# Fitting a nanobody to a bacterial methylated-DNA–protein-cysteine S-methyltransferase

A surface that mixes hydrocarbon, charge and exposed backbone poses a chemical problem: a binder must cover the nonpolar parts while supplying partners for the polar groups it buries. The site on this bacterial methylated-DNA–protein-cysteine S-methyltransferase was such a surface, with a leucine-rich helix flanked by charged residues and loops.

Target sequence: MVSYQRIYRVVRRIPQGRVATYGQVASLAGLAGHARQVGYALHALPDGTIVPWHRVVNAAGRISARATPGGDLVQRLLLEREGIRLDARGRVSLDQVRWKPRARVGAG

Starting nanobody (VHH): QVQLQESGGGLVQAGSSLRLACAATGSTKSIVVMGWYRQAPGKQRGMVAIISSSGRTGYADSVKGRFTISRDNAKNTVYLQMNSLKPEDTATYYCHAILIDEEVTTYAPYRYWGQGTQVTVSS

Predicted complex (target, then binder):
């Protein structure tokens, strides 16, 4: 059984002002190829969660099309409050704000 | 913590209009989305109209062009103007609010519901 806890631990690592894709979170959680499991895990989060679910977007950089109504407005607000710009369709610039958790070590 | 009180429901004939109101009390400055959901007997509760603190709106396809959501920030109240009512609009209408408590964390949502108000549209 895939553990939602592994997904939540990865999502908690996404810094303020950065985003990750569902596929990126899945890969880092040891669930490469299972991006839908990330969506299910985030949908299961309770009220008051400290998991920064709003920092997860799809491969195009778009906030969730599958969010419950109102969830997309909340996600947009939260990302904007972190200084992330979204276009009218709810897309961010992944090349500018994508989380890059693996810095090269020892270079240089 | 918020409390939501709906009003304005009733029994009307098809083609008529109604205006629902939802007054919020409590931690109203933390509200980031308010709106209306409805549930008919034997059906799941579904979104009707929502409005964010920035004024962005969303509507169910079945009510676009007939229903308008608006917000009076001074009264902490949202309104649903329902025009051209149809028998299929018959449902219990629930006010809904999503809060973000900025004093604890910047992204933890809390969701609140009103008790509901009945709208019945006769043919």
């Amino acid at each position: 059984m895939v553990s939602y806890q592994r997904i939540y631990r990865v999502v908690r690592r996404i810094p303020q002002g950065r985003v990750a894709t569902y596929g990126q979170v899945a890969s880092l959680a040891g669930l490469a190829g299972h991006a839908r499991q990330v969506g299910y895990a985030l949908h299961a989060l309770p009220d008051g969660t400290i998991v920064p679910w709003h920092r997860v977007v799809n491969a195009a950089g778009r906030i969730s099309a599958r969010a419950t109504p109102g969830g997309d407005l909340v996600q947009r607000l939260l990302l904007e409050r972190e200084g992330i710009r979204l276009d009218a369709r709810g897309r961010v610039s992944l090349d500018q704000v994508r989380w890059k958790p693996r810095a090269r070590v020892g270079a240089g | 913590q918020v409390q939501l009180q709906e009003s304005g429901g009733g029994l009307v004939q098809a083609g008529s209009s109604l205006r629902l109101a939802c007054a919020a009390t409590g931690s109203t400055k933390s509200i980031v989305v308010m709106g209306w959901y409805r549930q008919a007997p034997g059906k799941q509760r579904g979104m009707v109209a929502i409005i964010s603190s920035s004024g962005r709106t969303g509507y169910a396809d079945s009510v676009k062009g007939r229903f308008t959501i608006s917000r009076d920030n001074a009264k902490n109240t949202v309104y649903l103007q329902m025009n051209s009512l149809k028998p299929e609009d018959t449902a219990t209408y629930y006010c809904h609010a999503i809060l973000i408590d900025e004093e604890v964390t910047t992204y933890a949502p809390y969701r609140y519901w009103g008790q509901g108000t009945q709208v019945t549209v006769s043919s």

Residues are numbered sequentially along each chain, without an antibody numbering scheme. All structures and binding outcomes were computed, and none was measured.

Initially, the nanobody's CDR1 and CDR2 loops met target Leu73 and Leu77, while its framework touched target Pro69. CDR3 stretched from the helix to the target loop around Gly48, forming salt bridges with target Arg81 and Asp47. Each variant was compared with the parent sequence, meaning the best design up to that point.

## 1. Ser52Gly, Tyr107Phe and Tyr110Leu

Together, these CDR2 and CDR3 mutations were predicted to diminish binding sharply. Tyr107 had hydrogen-bonded to target Ile50 and Trp53, whereas phenylalanine, lacking the hydroxyl, lay against target Gln16 in a shifted pose. Gly52 lost target Leu73, and Leu110 still touched target Gly48. No single mutation could be blamed.

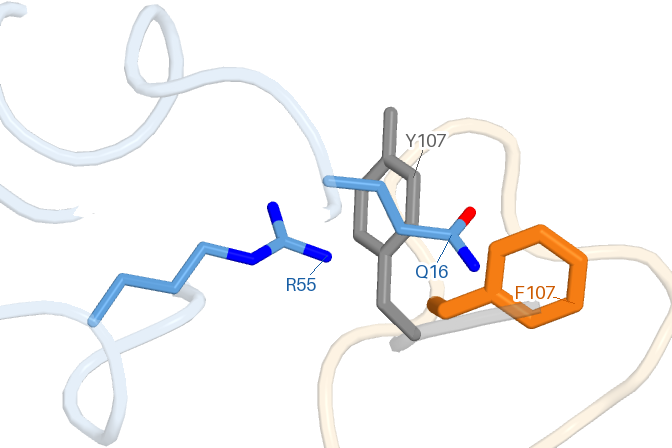
Tyr107Phe near target Gln16 and Arg55, with the old binder laid onto the new pose (old side chain gray, new orange, target residues blue). These views use one predicted model apiece and draw its polar contacts as dashes; only those that persist from model to model count as bonds in the text.

## 2. Pro109Trp

Predicted affinity increased with Pro109Trp in CDR3. Tryptophan kept proline's backbone hydrogen bond to target Gly48 and its contact with Trp53, and also reached target Arg66, Gly71 and Val74. Binder Thr105 and Thr106 gained hydrogen bonds to target Arg55 and Ile50, while binder Tyr107 lost contacts. Either fuller packing or a freer loop could explain the gain. This variant became the parent sequence.

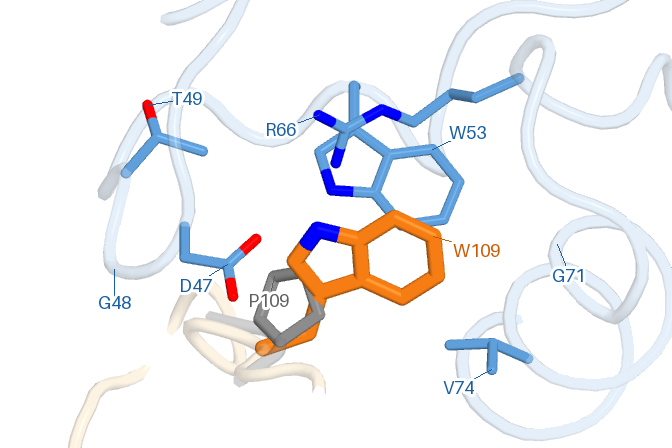
Pro109Trp among target Gly48, Trp53, Arg66, Gly71 and Val74.

## 3. Arg111Asn

Arg111Asn in CDR3 was expected to hurt badly. Arginine had formed a salt bridge with target Asp47 and a hydrogen bond to target Thr68. The shorter, neutral asparagine still hydrogen-bonded to Asp47, suggesting that charge and reach mattered here, despite the like charge of nearby target Arg66.

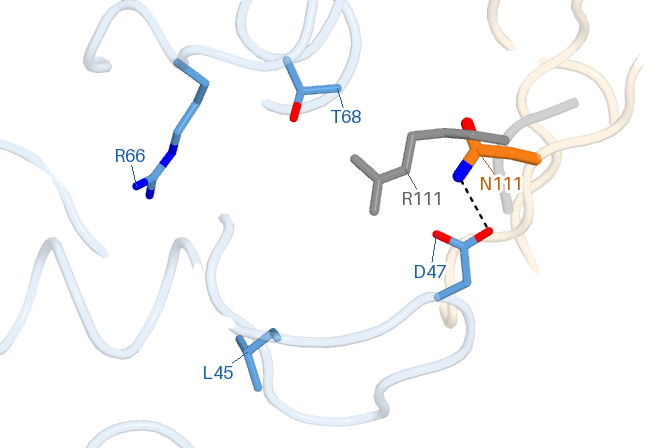
Arg111Asn beside target Asp47, Arg66 and Thr68.

## 4. Arg56Phe, Tyr107His and Tyr110Arg

This combination was predicted to be strongly deleterious. In the parent sequence, Arg56 of CDR2 lay against target Arg76, Tyr107 against target Leu78 and Glu82, and Tyr110 against target Asp47 and Gly48. The variant could not be placed reliably, so its contacts offered no explanation.

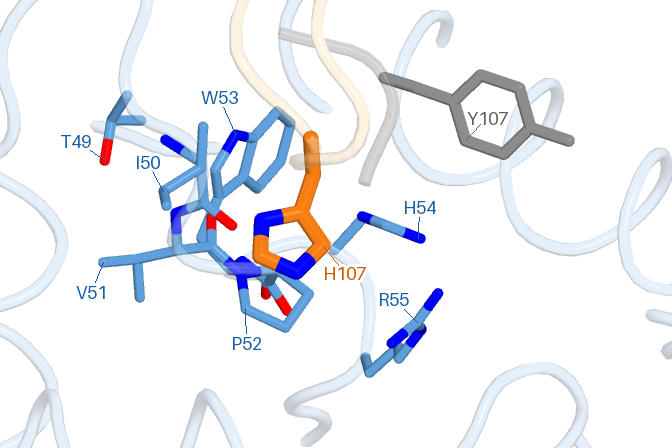
Tyr107His near target Ile50, Pro52 and His54, with the variant laid onto the earlier design's pose.

## 5. Ile100Val

Ile100Val in CDR3 caused a large decrease in predicted affinity. Isoleucine had rested on target Leu78, but valine, one carbon smaller, only grazed it. Hydrogen bonds from binder Tyr37, Thr105 and Thr106 also vanished, so the longer side chain may have helped seat the wider interface.

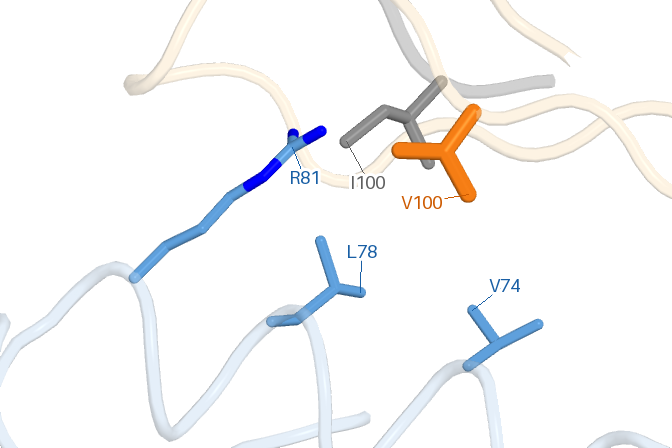
Ile100Val facing target Val74, Leu78 and Arg81.

## 6. Glu103Val

Glu103Val in CDR3 was expected to reduce affinity. Glutamate had no steady partner, and valine gained one in target Ile50. However, binder Thr106 lost its hydrogen bond to that residue, and binder Ser52 left target Leu73. The new hydrophobic contact apparently did not repay these losses.

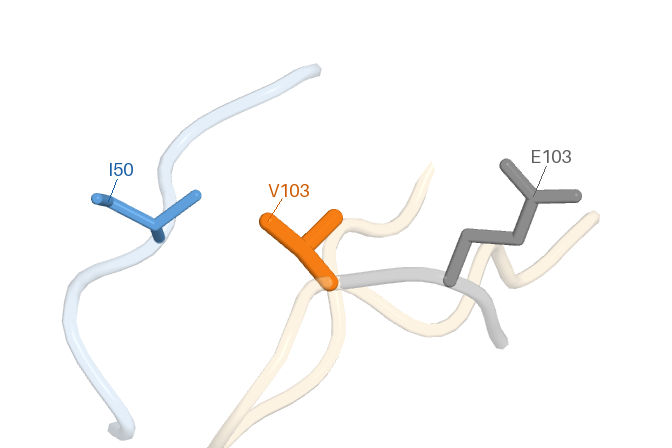
Glu103Val next to target Ile50.

## 7. Val33Pro

Predicted affinity decreased with Val33Pro in CDR1. The side chain traded target Leu73 for Gly70 and Val74, which did not clearly explain the result. Proline restricts the backbone and lacks an amide hydrogen, and either feature might have disturbed the loop.

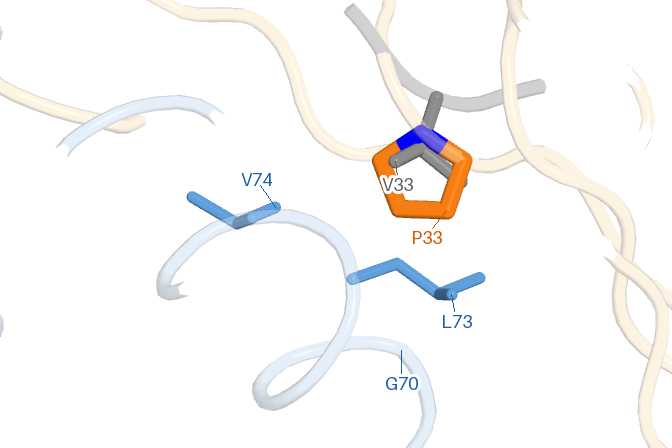
Val33Pro near target Gly70, Leu73 and Val74.

## 8. Ile98Leu

Ile98Leu in CDR3 was predicted to diminish binding greatly. Isoleucine had touched target Gly70 and Val74, but leucine kept only Val74, and binder Trp109 lost target Gly71 and Val74. Because the two side chains are isomers, the position of the branch probably mattered.

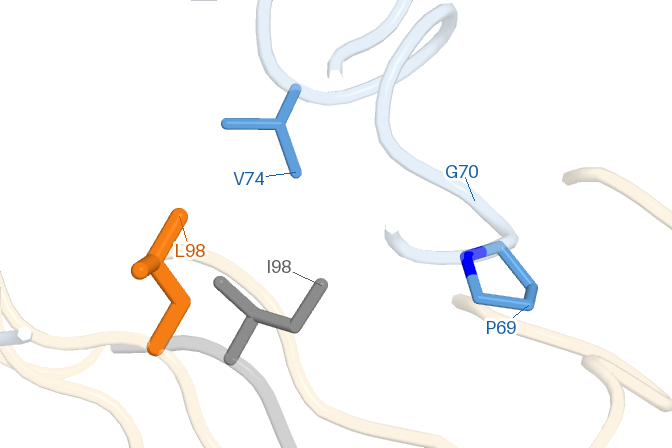
Ile98Leu beside target Pro69, Gly70 and Val74.

## 9. Ser52Ala, Ile98Leu and Thr105Asn

These mutations were expected to hurt severely. Ala52 lost target Leu73, Leu98 only brushed target Pro69 and Val74, and Asn105 lacked threonine's backbone hydrogen bond to target Arg55. Ile98Leu alone had already produced a large predicted loss, so little could be inferred about its companions.

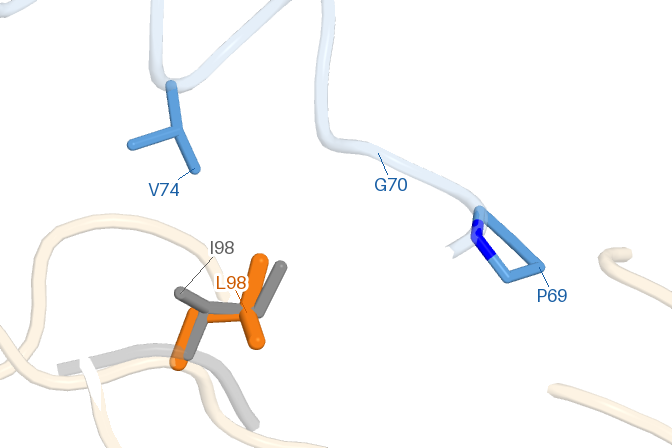
Ile98Leu near target Pro69, Gly70 and Val74.

## 10. Val32Asn

Val32Asn in CDR1 was predicted to be deleterious. Valine had nestled against target Leu77, which asparagine scarcely reached, and binder Tyr37 and Met47 lost their links to target Pro69. A polar amide was probably a poor partner for leucine's hydrocarbon surface.

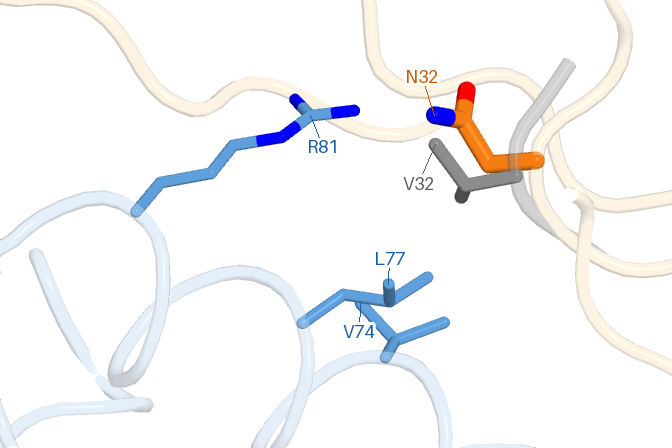
Val32Asn facing target Val74, Leu77 and Arg81.

## 11. Val32Leu, Thr105Asn and Trp109Leu

This set was predicted to boost binding substantially. Leu32 maintained the nonpolar contact with target Leu77, and Asn105 the backbone hydrogen bond to target Arg55. Leu109 kept its backbone bond to target Gly48 but exchanged tryptophan's other partners for target Leu78.

Elsewhere, binder Ser52 moved to target Leu77, binder Ile100 met target Arg81, and binder Ile98 loosened its hold. The leucines may have fitted the helix better, although no mutation was isolated. All three were carried into the new parent sequence.

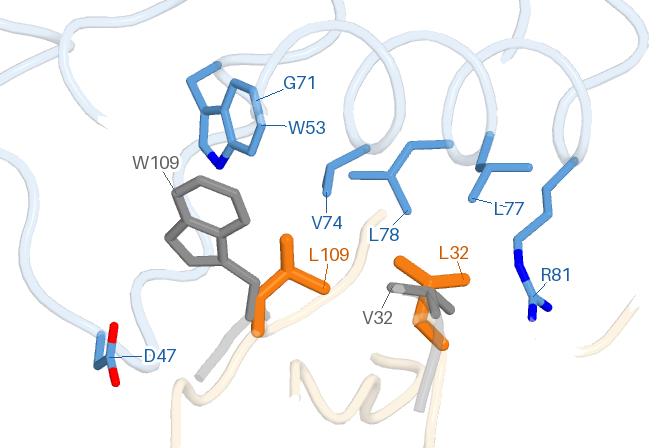
Trp109Leu and Val32Leu near target Trp53, Val74, Leu77 and Leu78.

## 12. Tyr110Asn

Tyr110Asn in CDR3 was expected to reduce affinity. Tyrosine had covered target Gly48, whereas asparagine found no lasting partner, and binder Asn105 lost its bond to target Arg55. Glycine leaves the backbone exposed, which a broad side chain probably covered better.

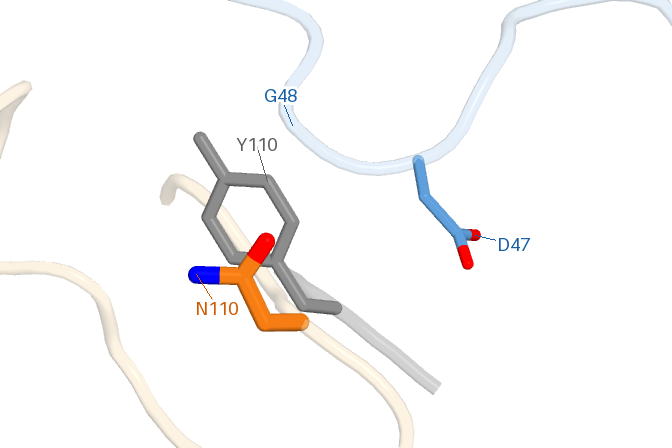
Tyr110Asn beside target Asp47 and Gly48.

## 13. Ala108Ser

Ala108Ser in CDR3 was predicted to be neutral. Both small residues touched target Gly48, and the added hydroxyl found no hydrogen-bonding partner on the target. The parent sequence was retained.

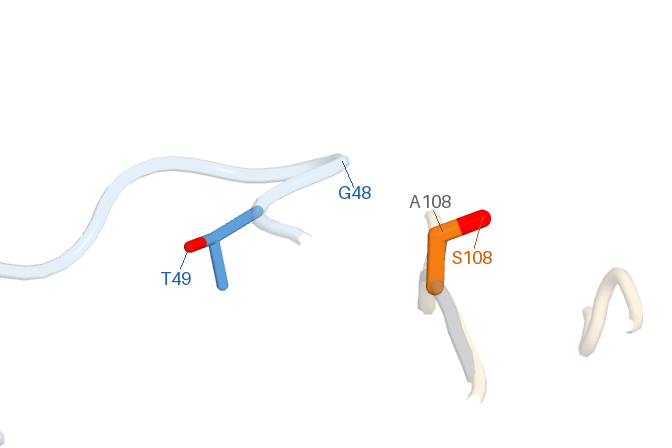
Ala108Ser next to target Gly48 and Thr49.

## 14. Val33Thr

Predicted affinity was essentially unchanged by Val33Thr, which was not adopted. Valine by now only skimmed target Leu73, Val74 and Leu77, and threonine skimmed the latter two. Their similar branched shapes probably made them interchangeable at so light a contact.

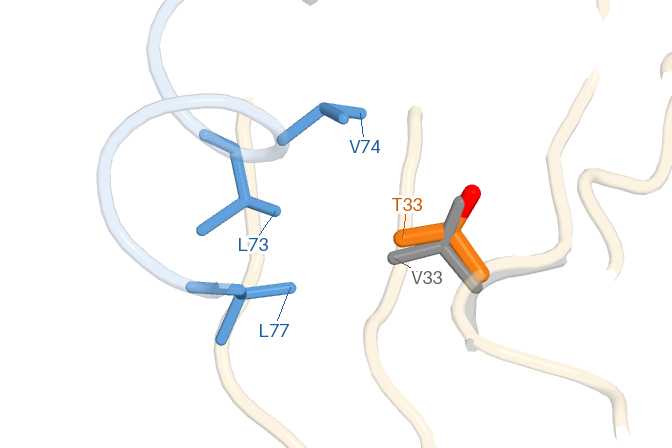
Val33Thr near target Leu73, Val74 and Leu77.

## 15. Tyr107Leu

Predicted affinity fell steeply with Tyr107Leu. Tyrosine had spanned target His54, Leu78, Arg81 and Glu82. Leucine settled against target Pro52, His54 and Arg55, and neighbouring CDR3 contacts disappeared. Tyrosine's long, polar-tipped ring seemed better suited to bridging these target segments.

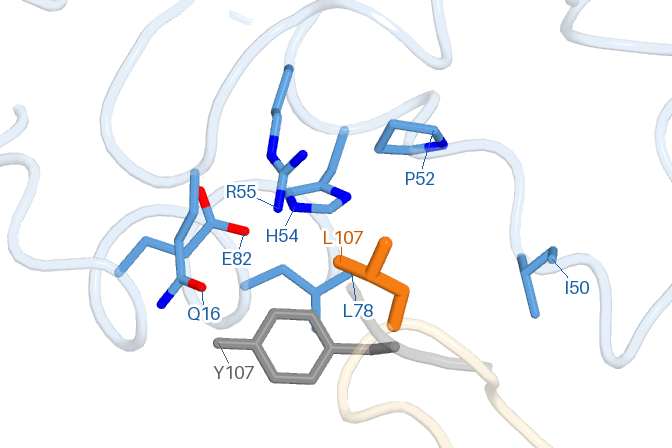
Tyr107Leu among target Pro52, His54, Arg55, Leu78 and Glu82.

## 16. Lys29Ser, Asn105Asp and Leu109Pro

Jointly, these mutations were predicted to be highly deleterious. Position 29 in CDR1 had no steady contact before or after. Asp105 lost the bond to target Arg55, while Pro109 traded target Leu78 for Val74 and lost the bond to target Gly48. Proline had made that bond in the starting design, so its effect probably depended on the surrounding loop.

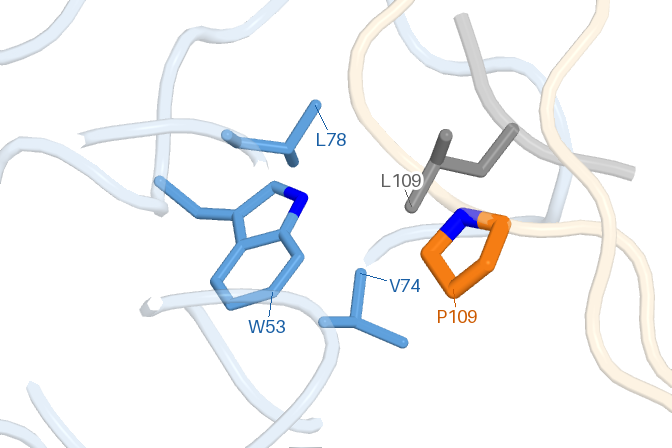
Leu109Pro near target Trp53, Val74 and Leu78.

## 17. Val33Pro, Ile98Ser and Thr106Arg

This variant was expected to reduce affinity greatly. Pro33 pressed more closely on target Leu73 and Val74, while Ser98, like isoleucine, only grazed the target. Arg106 abandoned threonine's contact with target Ile50, and binder Asn105 lost its bond to target Arg55. The individual contributions could not be separated.

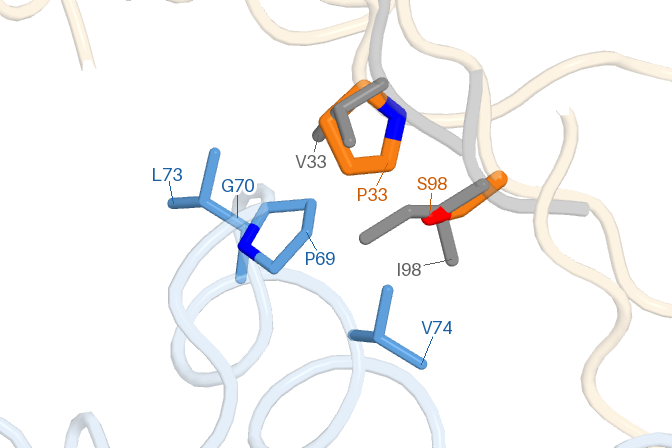
Val33Pro and Ile98Ser near target Pro69, Gly70, Leu73 and Val74, with the old binder laid onto the new pose.

## The resulting design

Variant 11 was the best overall, differing from the start by Val32Leu, Thr105Asn and Pro109Leu. Its interface was modelled with confidence, and its predicted affinity was far higher than that of the starting nanobody.

Final sequence: QVQLQESGGGLVQAGSSLRLACAATGSTKSILVMGWYRQAPGKQRGMVAIISSSGRTGYADSVKGRFTISRDNAKNTVYLQMNSLKPEDTATYYCHAILIDEEVNTYALYRYWGQGTQVTVSS

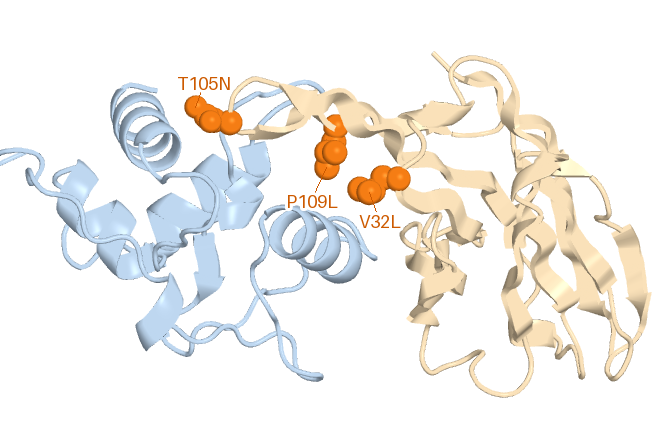
The final complex, with the target pale blue, the binder pale orange and side chains that differ from the start as orange spheres.

## What this target wants from a binder

The predictions favored well-fitted nonpolar side chains along the target helix: leucine at binder positions 32 and 109, against target Leu77 and Leu78, and isoleucine at binder positions 98 and 100. The leucines were supported only in combination, and the isoleucines were tested singly only before the leucines arrived.

They also favored binder Arg111 opposite target Asp47, Tyr107 reaching between target His54 and the helix, and Tyr110 over target Gly48. Backbone hydrogen bonds from binder positions 105 and 109 accompanied both improvements. The best model also contained salt bridges from binder Arg56 and Glu102 to target Glu80 and Arg81, though neither was tested alone.

Binder positions 33 and 108 tolerated a conservative hydroxyl substitution. The mutations that the predictions advised against neutralized Arg111, shrank Ile100 or either CDR3 contact tyrosine, rebranched Ile98, or put asparagine at 32, proline at 33 or valine at 103. A new contact was a poor guide by itself, since several variants gained one while disrupting others along CDR3.